Q: The target is a bacterial L-dopachrome isomerase: MPLMRVETNLELTAEQEKEKNAIFSTAVAEMLQKEEKWVMSLVESGRTLSFGGSVEPAAFVELKSIGLRETSCAPLSAQICALLHRELNIPADRVYIEFKDAERGFFGWNGGTFA

The starting antibody Fv, with each chain numbered sequentially, is: VH: QVQLPESGPRLVKPSETLSLTCSVSGESISNSAYSWTWIRQHPGKGLEWIGNIYSRGTTRYSPSLKTRLTISIDTSKNQFYLRLNSATAADTAVYYCARFGYTFTAGLGGEWLDVVWGQGTTVTVSS VL: DIVMTQSPLSLPVTPGEPASISCRSSQSVQDSDDINVLDWYLQKPGQSPQLLIYLASNRASGVPDRFSGSGSGTYFTLKISRVEAEDVGVYYCMQDLRYPFTFGQGTKVEIK

Co-folded model of the target and the binder:
């Protein structure tokens, strides 16, 4: 059920995107205590992206999941920022994260929903 | 092993600022998984959550205290702080600091609530 | 704010007998995955609170199995199957789903 999407202005090769995406998929599974078989992970590099009028390294992250509580968002933000700093060398103050809590009846898979 | 002693003046005059320190030992306050929390207990009454802070500075405050309340953190000193401006007799209480966090244990399939409380310190607001 | 209401507020008990404390919330304390984000604490005389039960039904480390939690949504129960003298104190339920976090008023358990 978890989906994490990372968009960045860093220029990564297709091989680097694949490598980082695999690392992020495992990290999301651990952070949310979900089985990785349900994790969808997406990395999009080379985006035309600025933050604060600057084109220095930056990222936008969307994390969507069922059971995503507001009280978990601050610690998850810290973990995602640490992950992006370690793997992409993007400083935490240049990362925006949008957290989306998904209702089971509005989250589809395999021709149905998770309701 | 983890200890959270509270310290600060035990007597505060009305209209002055109530200031407390929680000193964390046995672990680093920089752990991003935990919230560093203030809770108080008025004489003969129950527990009241005041607010919390994460190591990166994100705070949440009780709405009833928000206009007077500041919680701050100094990771280099391994401490976090409570400031409550314009104290009144209604602020007389035992003040606790606490560490709250859900932890994950691989292979056990569940969240654990990890909570550590300080000893509490009594603050009296009186002339 | 989610208001937590405990009953009874005072509970005299005889050692060896069962005890039951209820907690009602003004709104559901379930997250979107139906996890009940409700905890139980015991504050023994002269001590700081200690966690007994988290997420409605899980015993914290070192808590005897005579303590059990149950319930869902807006109504929860803490049970002590056989009260012991060391169980005296004030019991609090707490929700930590939504800010501000809130406690029940407390239930004072005493040996009669």
């Amino acid at each position: 059920m978890p989906l994490m999407r990372v968009e960045t202005n860093l220029e990564l090769t297709a091989e680097q995107e694949k490598e980082k995406n695999a690392i992020f998929s495992t990290a999301v599974a651990e952070m949310l205590q979900k089985e990785e078989k349900w994790v969808m992970s997406l990395v999009e590099s080379g985006r035309t992206l600025s933050f604060g009028g600057s084109v220095e390294p930056a990222a936008f992250v969307e994390l969507k999941s069922i059971g995503l509580r507001e009280t978990s968002c601050a610690p998850l933000s810290a973990q995602i920022c640490a992950l992006l700093h370690r793997e992409l060398n993007i400083p935490a103050d240049r990362v925006y994260i949008e957290f989306k809590d998904a209702e089971r009846g509005f989250f589809g898979w395999n021709g149905g929903t998770f309701a | 092993q983890v200890q959270l002693p509270e310290s600060g003046p035990r007597l505060v005059k009305p209209s002055e600022t109530l200031s407390l320190t929680c000193s964390v030992s046995g672990e680093s306050i920089s752990n991003s998984a935990y919230s560093w929390t203030w809770i108080r207990q008025h004489p003969g009454k129950g527990l009241e959550w005041i607010g919390n802070i994460y190591s990166r500075g994100t705070t949440r405050y009780s709405p009833s205290l928000k206009t007077r309340l500041t919680i701050s953190i100094d990771t280099s000193k391994n401490q976090f702080y409570l400031r409550l401006n314009s104290a009144t007799a209604a602020d007389t209480a035992v003040y606790y600091c606490a560490r709250f966090g859900y932890t994950f244990t691989a292979g056990l399939g569940g969240e654990w609530l990890d909570v550590v409380w300080g000893q509490g310190t009594t603050v009296t607001v009186s002339s | 704010d989610i208001v937590m209401t405990q009953s009874p507020l005072s509970l005299p008990v005889t050692p060896g007998e069962p005890a039951s404390i209820s907690c009602r919330s003004s709104q559901s304390v379930q997250d979107s995955d139906d996890i009940n984000v409700l905890d139980w604490y015991l504050q023994k005389p002269g001590q700081s609170p200690q966690l007994l039960i988290y997420l409605a039904s899980n015993r914290a480390s070192g808590v005897p199995d005579r303590f059990s939690g149950s319930g869902s949504g807006t109504y929860f129960t803490l049970k002590i199957s056989r009260v012991e003298a060391e169980d005296v104190g004030v019991y609090y339920c707490m929700q930590d789903l939504r800010y501000p976090f809130t406690f029940g008023q407390g239930t004072k358990v005493e040996i009669k």

A: Every structure described here, and every gain, loss or lack of change in binding, is a computational estimate rather than a measurement.

Q: Is serine in place of light-chain Asp31 likely to hurt the interaction?

A: Yes, it likely hurts it badly. In CDR-L1, Asp31 lies against the target's Arg69 and forms a salt bridge with it. With serine, no reliable binding pose emerges, presumably because a short, neutral side chain cannot supply that charge pairing.

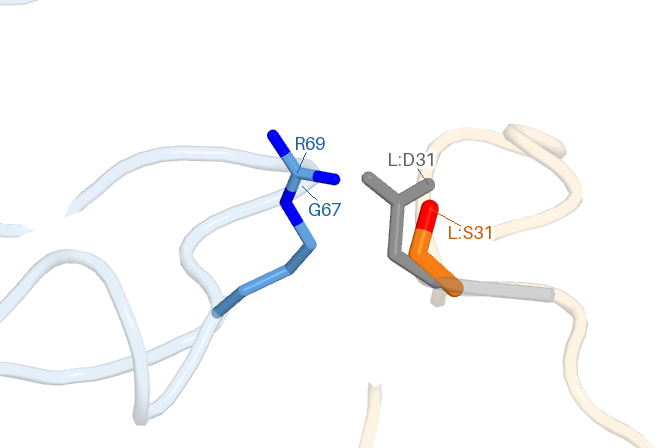
Serine (orange) in place of light-chain Asp31 (gray), with the target's Gly67 and Arg69 (blue). These views use one predicted model apiece and draw its polar contacts as dashes; the text counts only contacts that most of the models share.

Q: Would glutamine in place of light-chain Tyr99 bind less well than the parent?

A: Yes, it is predicted to bind far less well. This CDR-L3 tyrosine rests against the target's Thr71. Glutamine is flexible and lacks the broad ring, and the model cannot place the antibody with confidence.

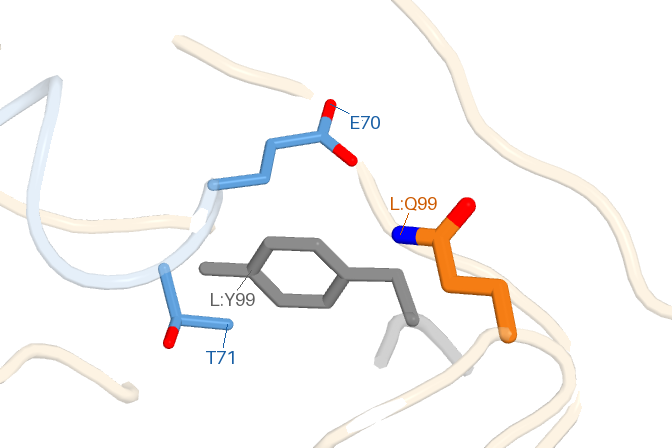
Glutamine in place of light-chain Tyr99, with the target's Glu70 and Thr71.

Q: What is the expected affinity change with valine in place of light-chain Tyr99?

A: A large predicted decrease, again without a dependable pose. Valine is hydrophobic but short, so covering the target's Thr71 probably takes more than a greasy side chain.

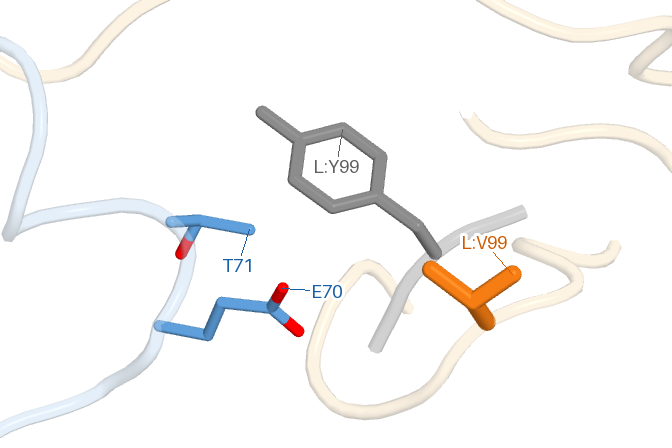
Valine in place of light-chain Tyr99, with the target's Glu70 and Thr71.

Q: With histidine in place of light-chain Tyr99, does the antibody become less sticky?

A: Yes, much less sticky in the model, and its placement is uncertain. Histidine keeps a ring, but a smaller, more polar one. Together, the three mutations suggest that tyrosine's size and shape matter here.

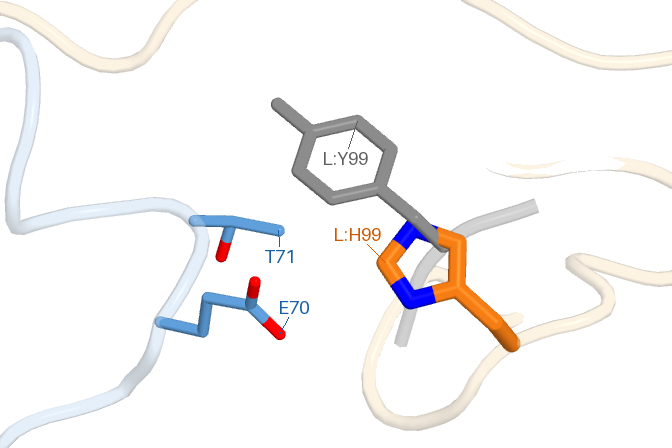
Histidine in place of light-chain Tyr99, with the target's Glu70 and Thr71.

Q: With aspartate in place of heavy-chain Phe104, is binding more or less avid?

A: Far less avid, the prediction says. Phe104, in CDR-H3, leans on the target's Gln33. Aspartate trades that nonpolar surface for a charge that may be costly to bury, and no convincing complex results.

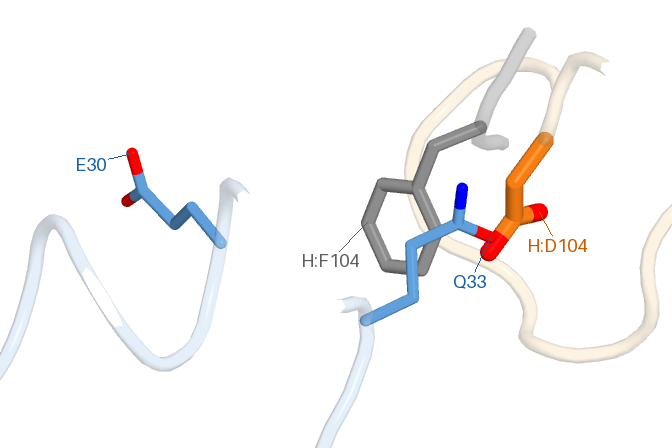
Aspartate in place of heavy-chain Phe104, with the target's Glu30 and Gln33.

Q: Is methionine in place of heavy-chain Arg56 likely to hurt the interaction?

A: No, it is predicted to help, and this design becomes the parent. Arg56, in CDR-H2, only grazes the target's Ala92, and methionine makes no consistent contact. Heavy-chain Phe104, however, now nestles against the target's Leu32 and Ser72, so the benefit may be indirect.

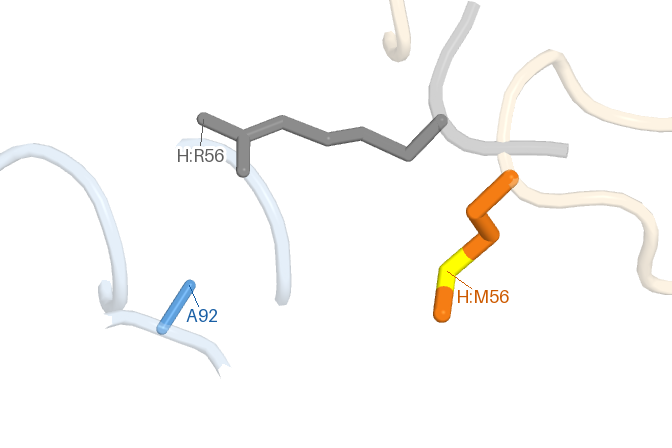
Methionine in place of heavy-chain Arg56, with the target's Ala92.

Q: Would leucine in place of heavy-chain Phe104 bind less well than the parent?

A: No, it is expected to bind about as well, and the parent stays. Leucine gives up the packing on the target's Leu32 and Ser72 and merely brushes Glu30, Met31, Gln33 and Leu76, while heavy-chain Met56 settles against the target's Ala74. Given the aspartate result, nonpolar character seems to matter more here than a ring.

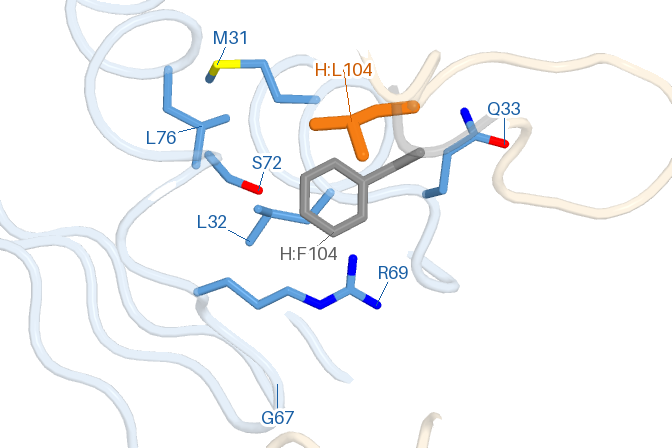
Leucine in place of heavy-chain Phe104, with target residues including Met31, Leu32, Gln33, Ser72 and Leu76.

Q: What is the expected affinity change with histidine in place of light-chain Asp33?

A: A steep predicted drop. In the parent, this CDR-L1 aspartate touches the target's Ile66 and forms a salt bridge with its Arg104. Histidine yields no trustworthy pose, plausibly because it is bulkier and lacks the negative charge.

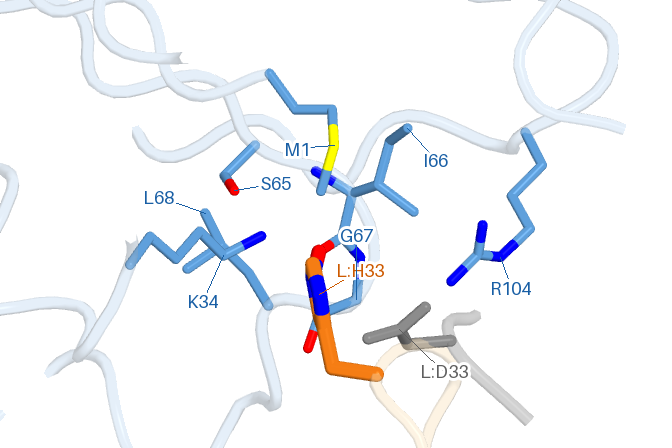
Histidine in place of light-chain Asp33, with target residues including Lys34, Ile66 and Arg104.

Q: With lysine in place of heavy-chain Tyr102, does the antibody become less sticky?

A: No, it is modelled as stickier, and this design is the new parent. The CDR-H3 tyrosine packs against the target's Thr71, whereas lysine sits near the like-charged Arg69. Heavy-chain Phe104 also loses its hold on the target's Leu32 and Ser72. These contacts do not explain the gain.

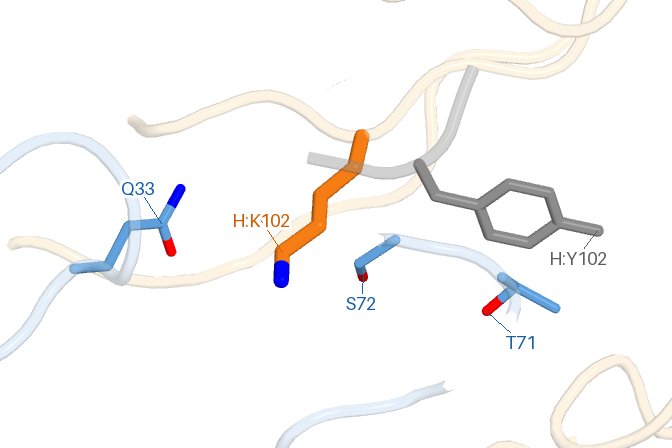
Lysine in place of heavy-chain Tyr102, with the target's Gln33, Thr71 and Ser72.

Q: With isoleucine in place of heavy-chain Arg60, is binding more or less avid?

A: Much less avid, by the model's estimate. Arg60, in CDR-H2, forms a salt bridge with the target's Glu70, while isoleucine just skims Ala74. Heavy-chain Tyr54 also loses its hydrogen bond to the target's Thr71 backbone. New contacts appear, from heavy-chain Ser32 to the target's Gln79 and from the backbones of light-chain Asp96 and Leu97 to Thr71, but apparently do not compensate.

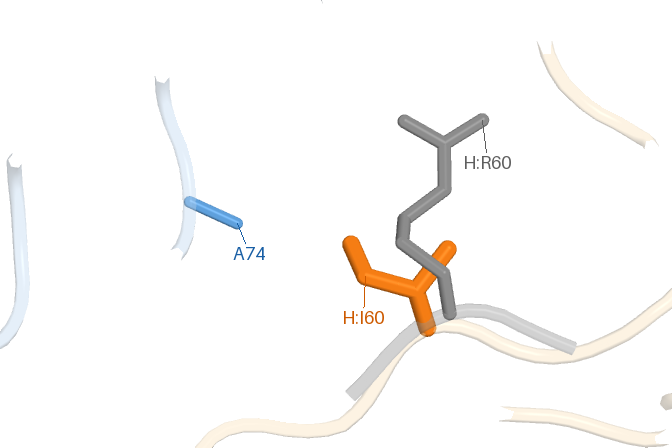
Isoleucine in place of heavy-chain Arg60, with the target's Ala74 and the parent laid onto the new pose.

Q: Is tyrosine in place of heavy-chain Ser32 likely to hurt the interaction?

A: No, it should help, according to the prediction, and this design takes over as parent. The small CDR-H1 serine hardly reaches the target's Pro75 and Ala78. Tyrosine lies against both and against Gln79, probably because its ring spans the gap to this helix.

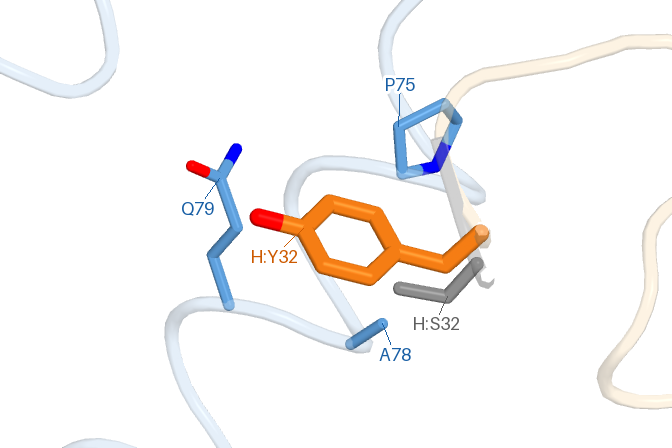
Tyrosine in place of heavy-chain Ser32, with the target's Pro75, Ala78 and Gln79.

Q: Would tyrosine in place of heavy-chain Lys102 bind less well than the parent?

A: Yes, this reversal is predicted to bind less well, so lysine stays. In this parent, lysine is still near the target's Arg69 but also hydrogen-bonds to its Ser72. Tyrosine makes only glancing contact with Arg69. The hydrogen bond may contribute, though it is not seen when lysine first comes in.

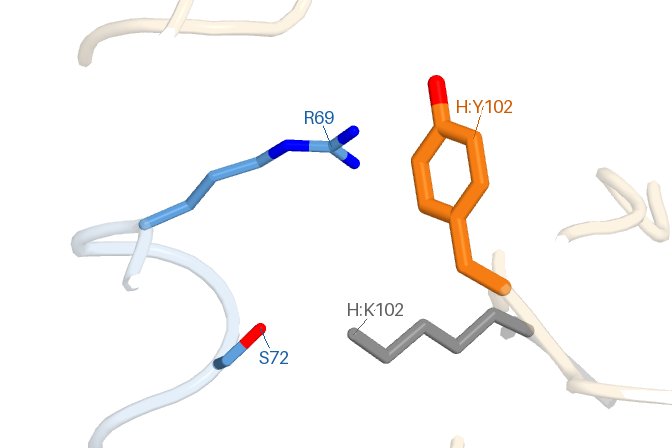
Tyrosine in place of heavy-chain Lys102, with the target's Arg69 and Ser72.

Q: What is the expected affinity change with tyrosine in place of heavy-chain Trp112?

A: None to speak of in the prediction, so the parent keeps tryptophan. Neither side chain at this CDR-H3 position makes lasting contact with the target, which may be why the swap matters little.

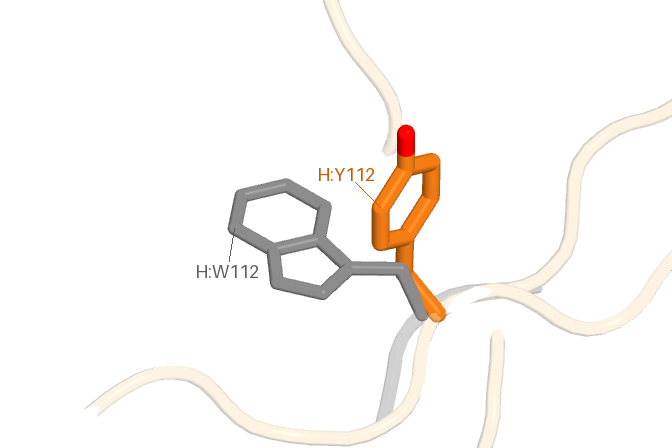
Tyrosine in place of heavy-chain Trp112, with no target residue close enough to draw.

Q: With tryptophan in place of heavy-chain Arg60, does the antibody become less sticky?

A: Yes, it is computed to be far less sticky. The salt bridge to the target's Glu70 is no longer possible, and no credible pose is found. As with isoleucine, hydrophobic bulk seems a poor substitute for the positive charge.

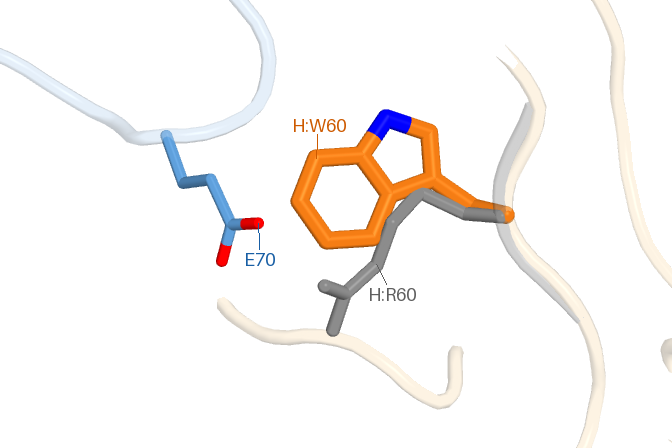
Tryptophan in place of heavy-chain Arg60, laid onto the parent's pose, with the target's Glu70.

Q: With tyrosine in place of light-chain Phe101, is binding more or less avid?

A: Predicted binding is far less avid. Either ring at this CDR-L3 position meets the target's Thr71, and the backbone of light-chain Asp96 gains a hydrogen bond to that threonine. But heavy-chain Tyr32 slips off the target's Pro75, and heavy-chain Met56 off its Ala74. The added hydroxyl may nudge the antibody out of register with the helix.

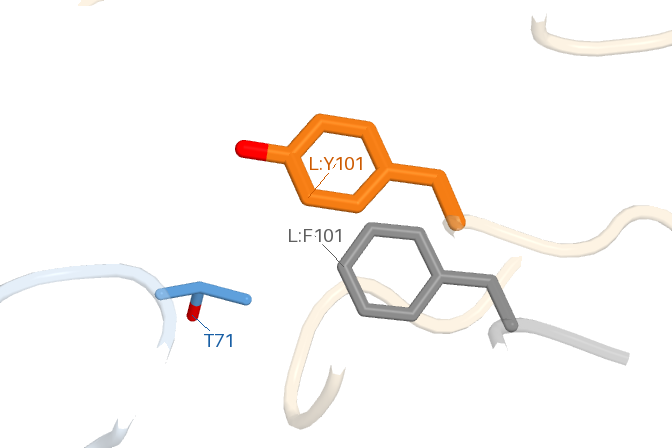
Tyrosine in place of light-chain Phe101, with the target's Thr71.

Q: Is arginine in place of heavy-chain Tyr54 likely to hurt the interaction?

A: Yes, the predicted harm is severe. This CDR-H2 tyrosine hydrogen-bonds to the backbone of the target's Thr71 and covers Ala74 and Pro75. Arginine leaves the pose unresolved, perhaps because a flexible, charged side chain fits poorly on that nonpolar patch.

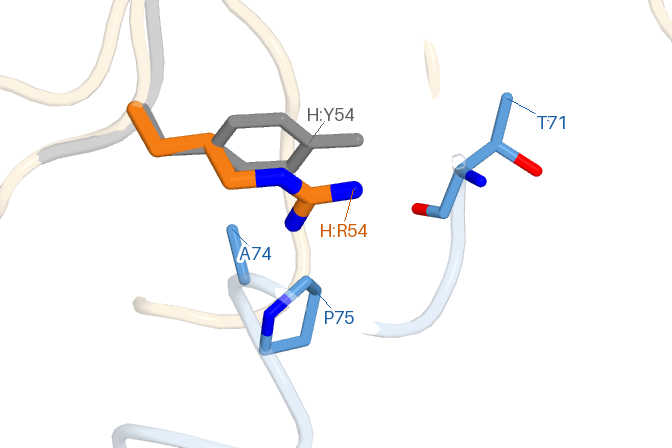
Arginine in place of heavy-chain Tyr54, laid onto the parent's pose, with the target's Thr71, Ala74 and Pro75.

Q: Which design comes out best overall?

A: The one with three heavy-chain mutations: tyrosine in place of Ser32, methionine in place of Arg56 and lysine in place of Tyr102. It is predicted to bind far better than the starting antibody, with moderate confidence in the modelled interface.

Its sequence is: VH: QVQLPESGPRLVKPSETLSLTCSVSGESISNYAYSWTWIRQHPGKGLEWIGNIYSMGTTRYSPSLKTRLTISIDTSKNQFYLRLNSATAADTAVYYCARFGKTFTAGLGGEWLDVVWGQGTTVTVSS VL: DIVMTQSPLSLPVTPGEPASISCRSSQSVQDSDDINVLDWYLQKPGQSPQLLIYLASNRASGVPDRFSGSGSGTYFTLKISRVEAEDVGVYYCMQDLRYPFTFGQGTKVEIK

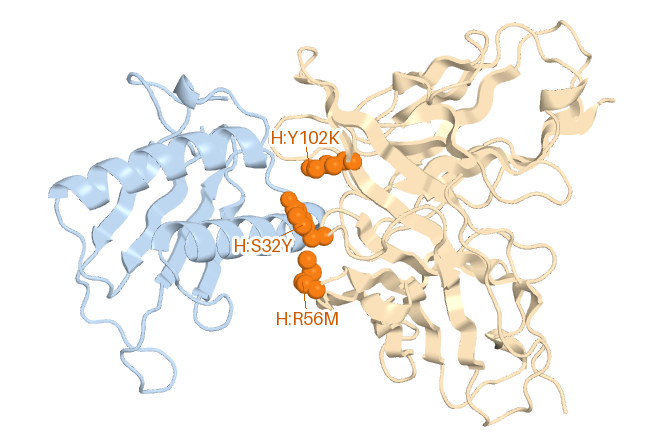
The whole final complex, with the target pale blue, the antibody pale orange and the mutated side chains as orange spheres.

Q: What does this target want from a binder?

A: The predictions favor matched charges: light-chain Asp31 for the target's Arg69, light-chain Asp33 for its Lys34 and Arg104, and heavy-chain Arg60 for its Glu70. Heavy-chain Glu111 also pairs with Arg69, though no mutation tests it.

They also favor rings along the target's helix: light-chain Tyr99 and Phe101 on Thr71, heavy-chain Tyr54 on Ala74 and Pro75, and heavy-chain Tyr32 on Pro75, Ala78 and Gln79. In the heavy chain, position 104 accepts phenylalanine or leucine, while Met56 and Lys102 are preferred for less certain reasons.

They argue against removing the tested salt bridges, shrinking light-chain Tyr99, adding a hydroxyl to light-chain Phe101, or putting arginine at heavy-chain position 54 or aspartate at heavy-chain position 104.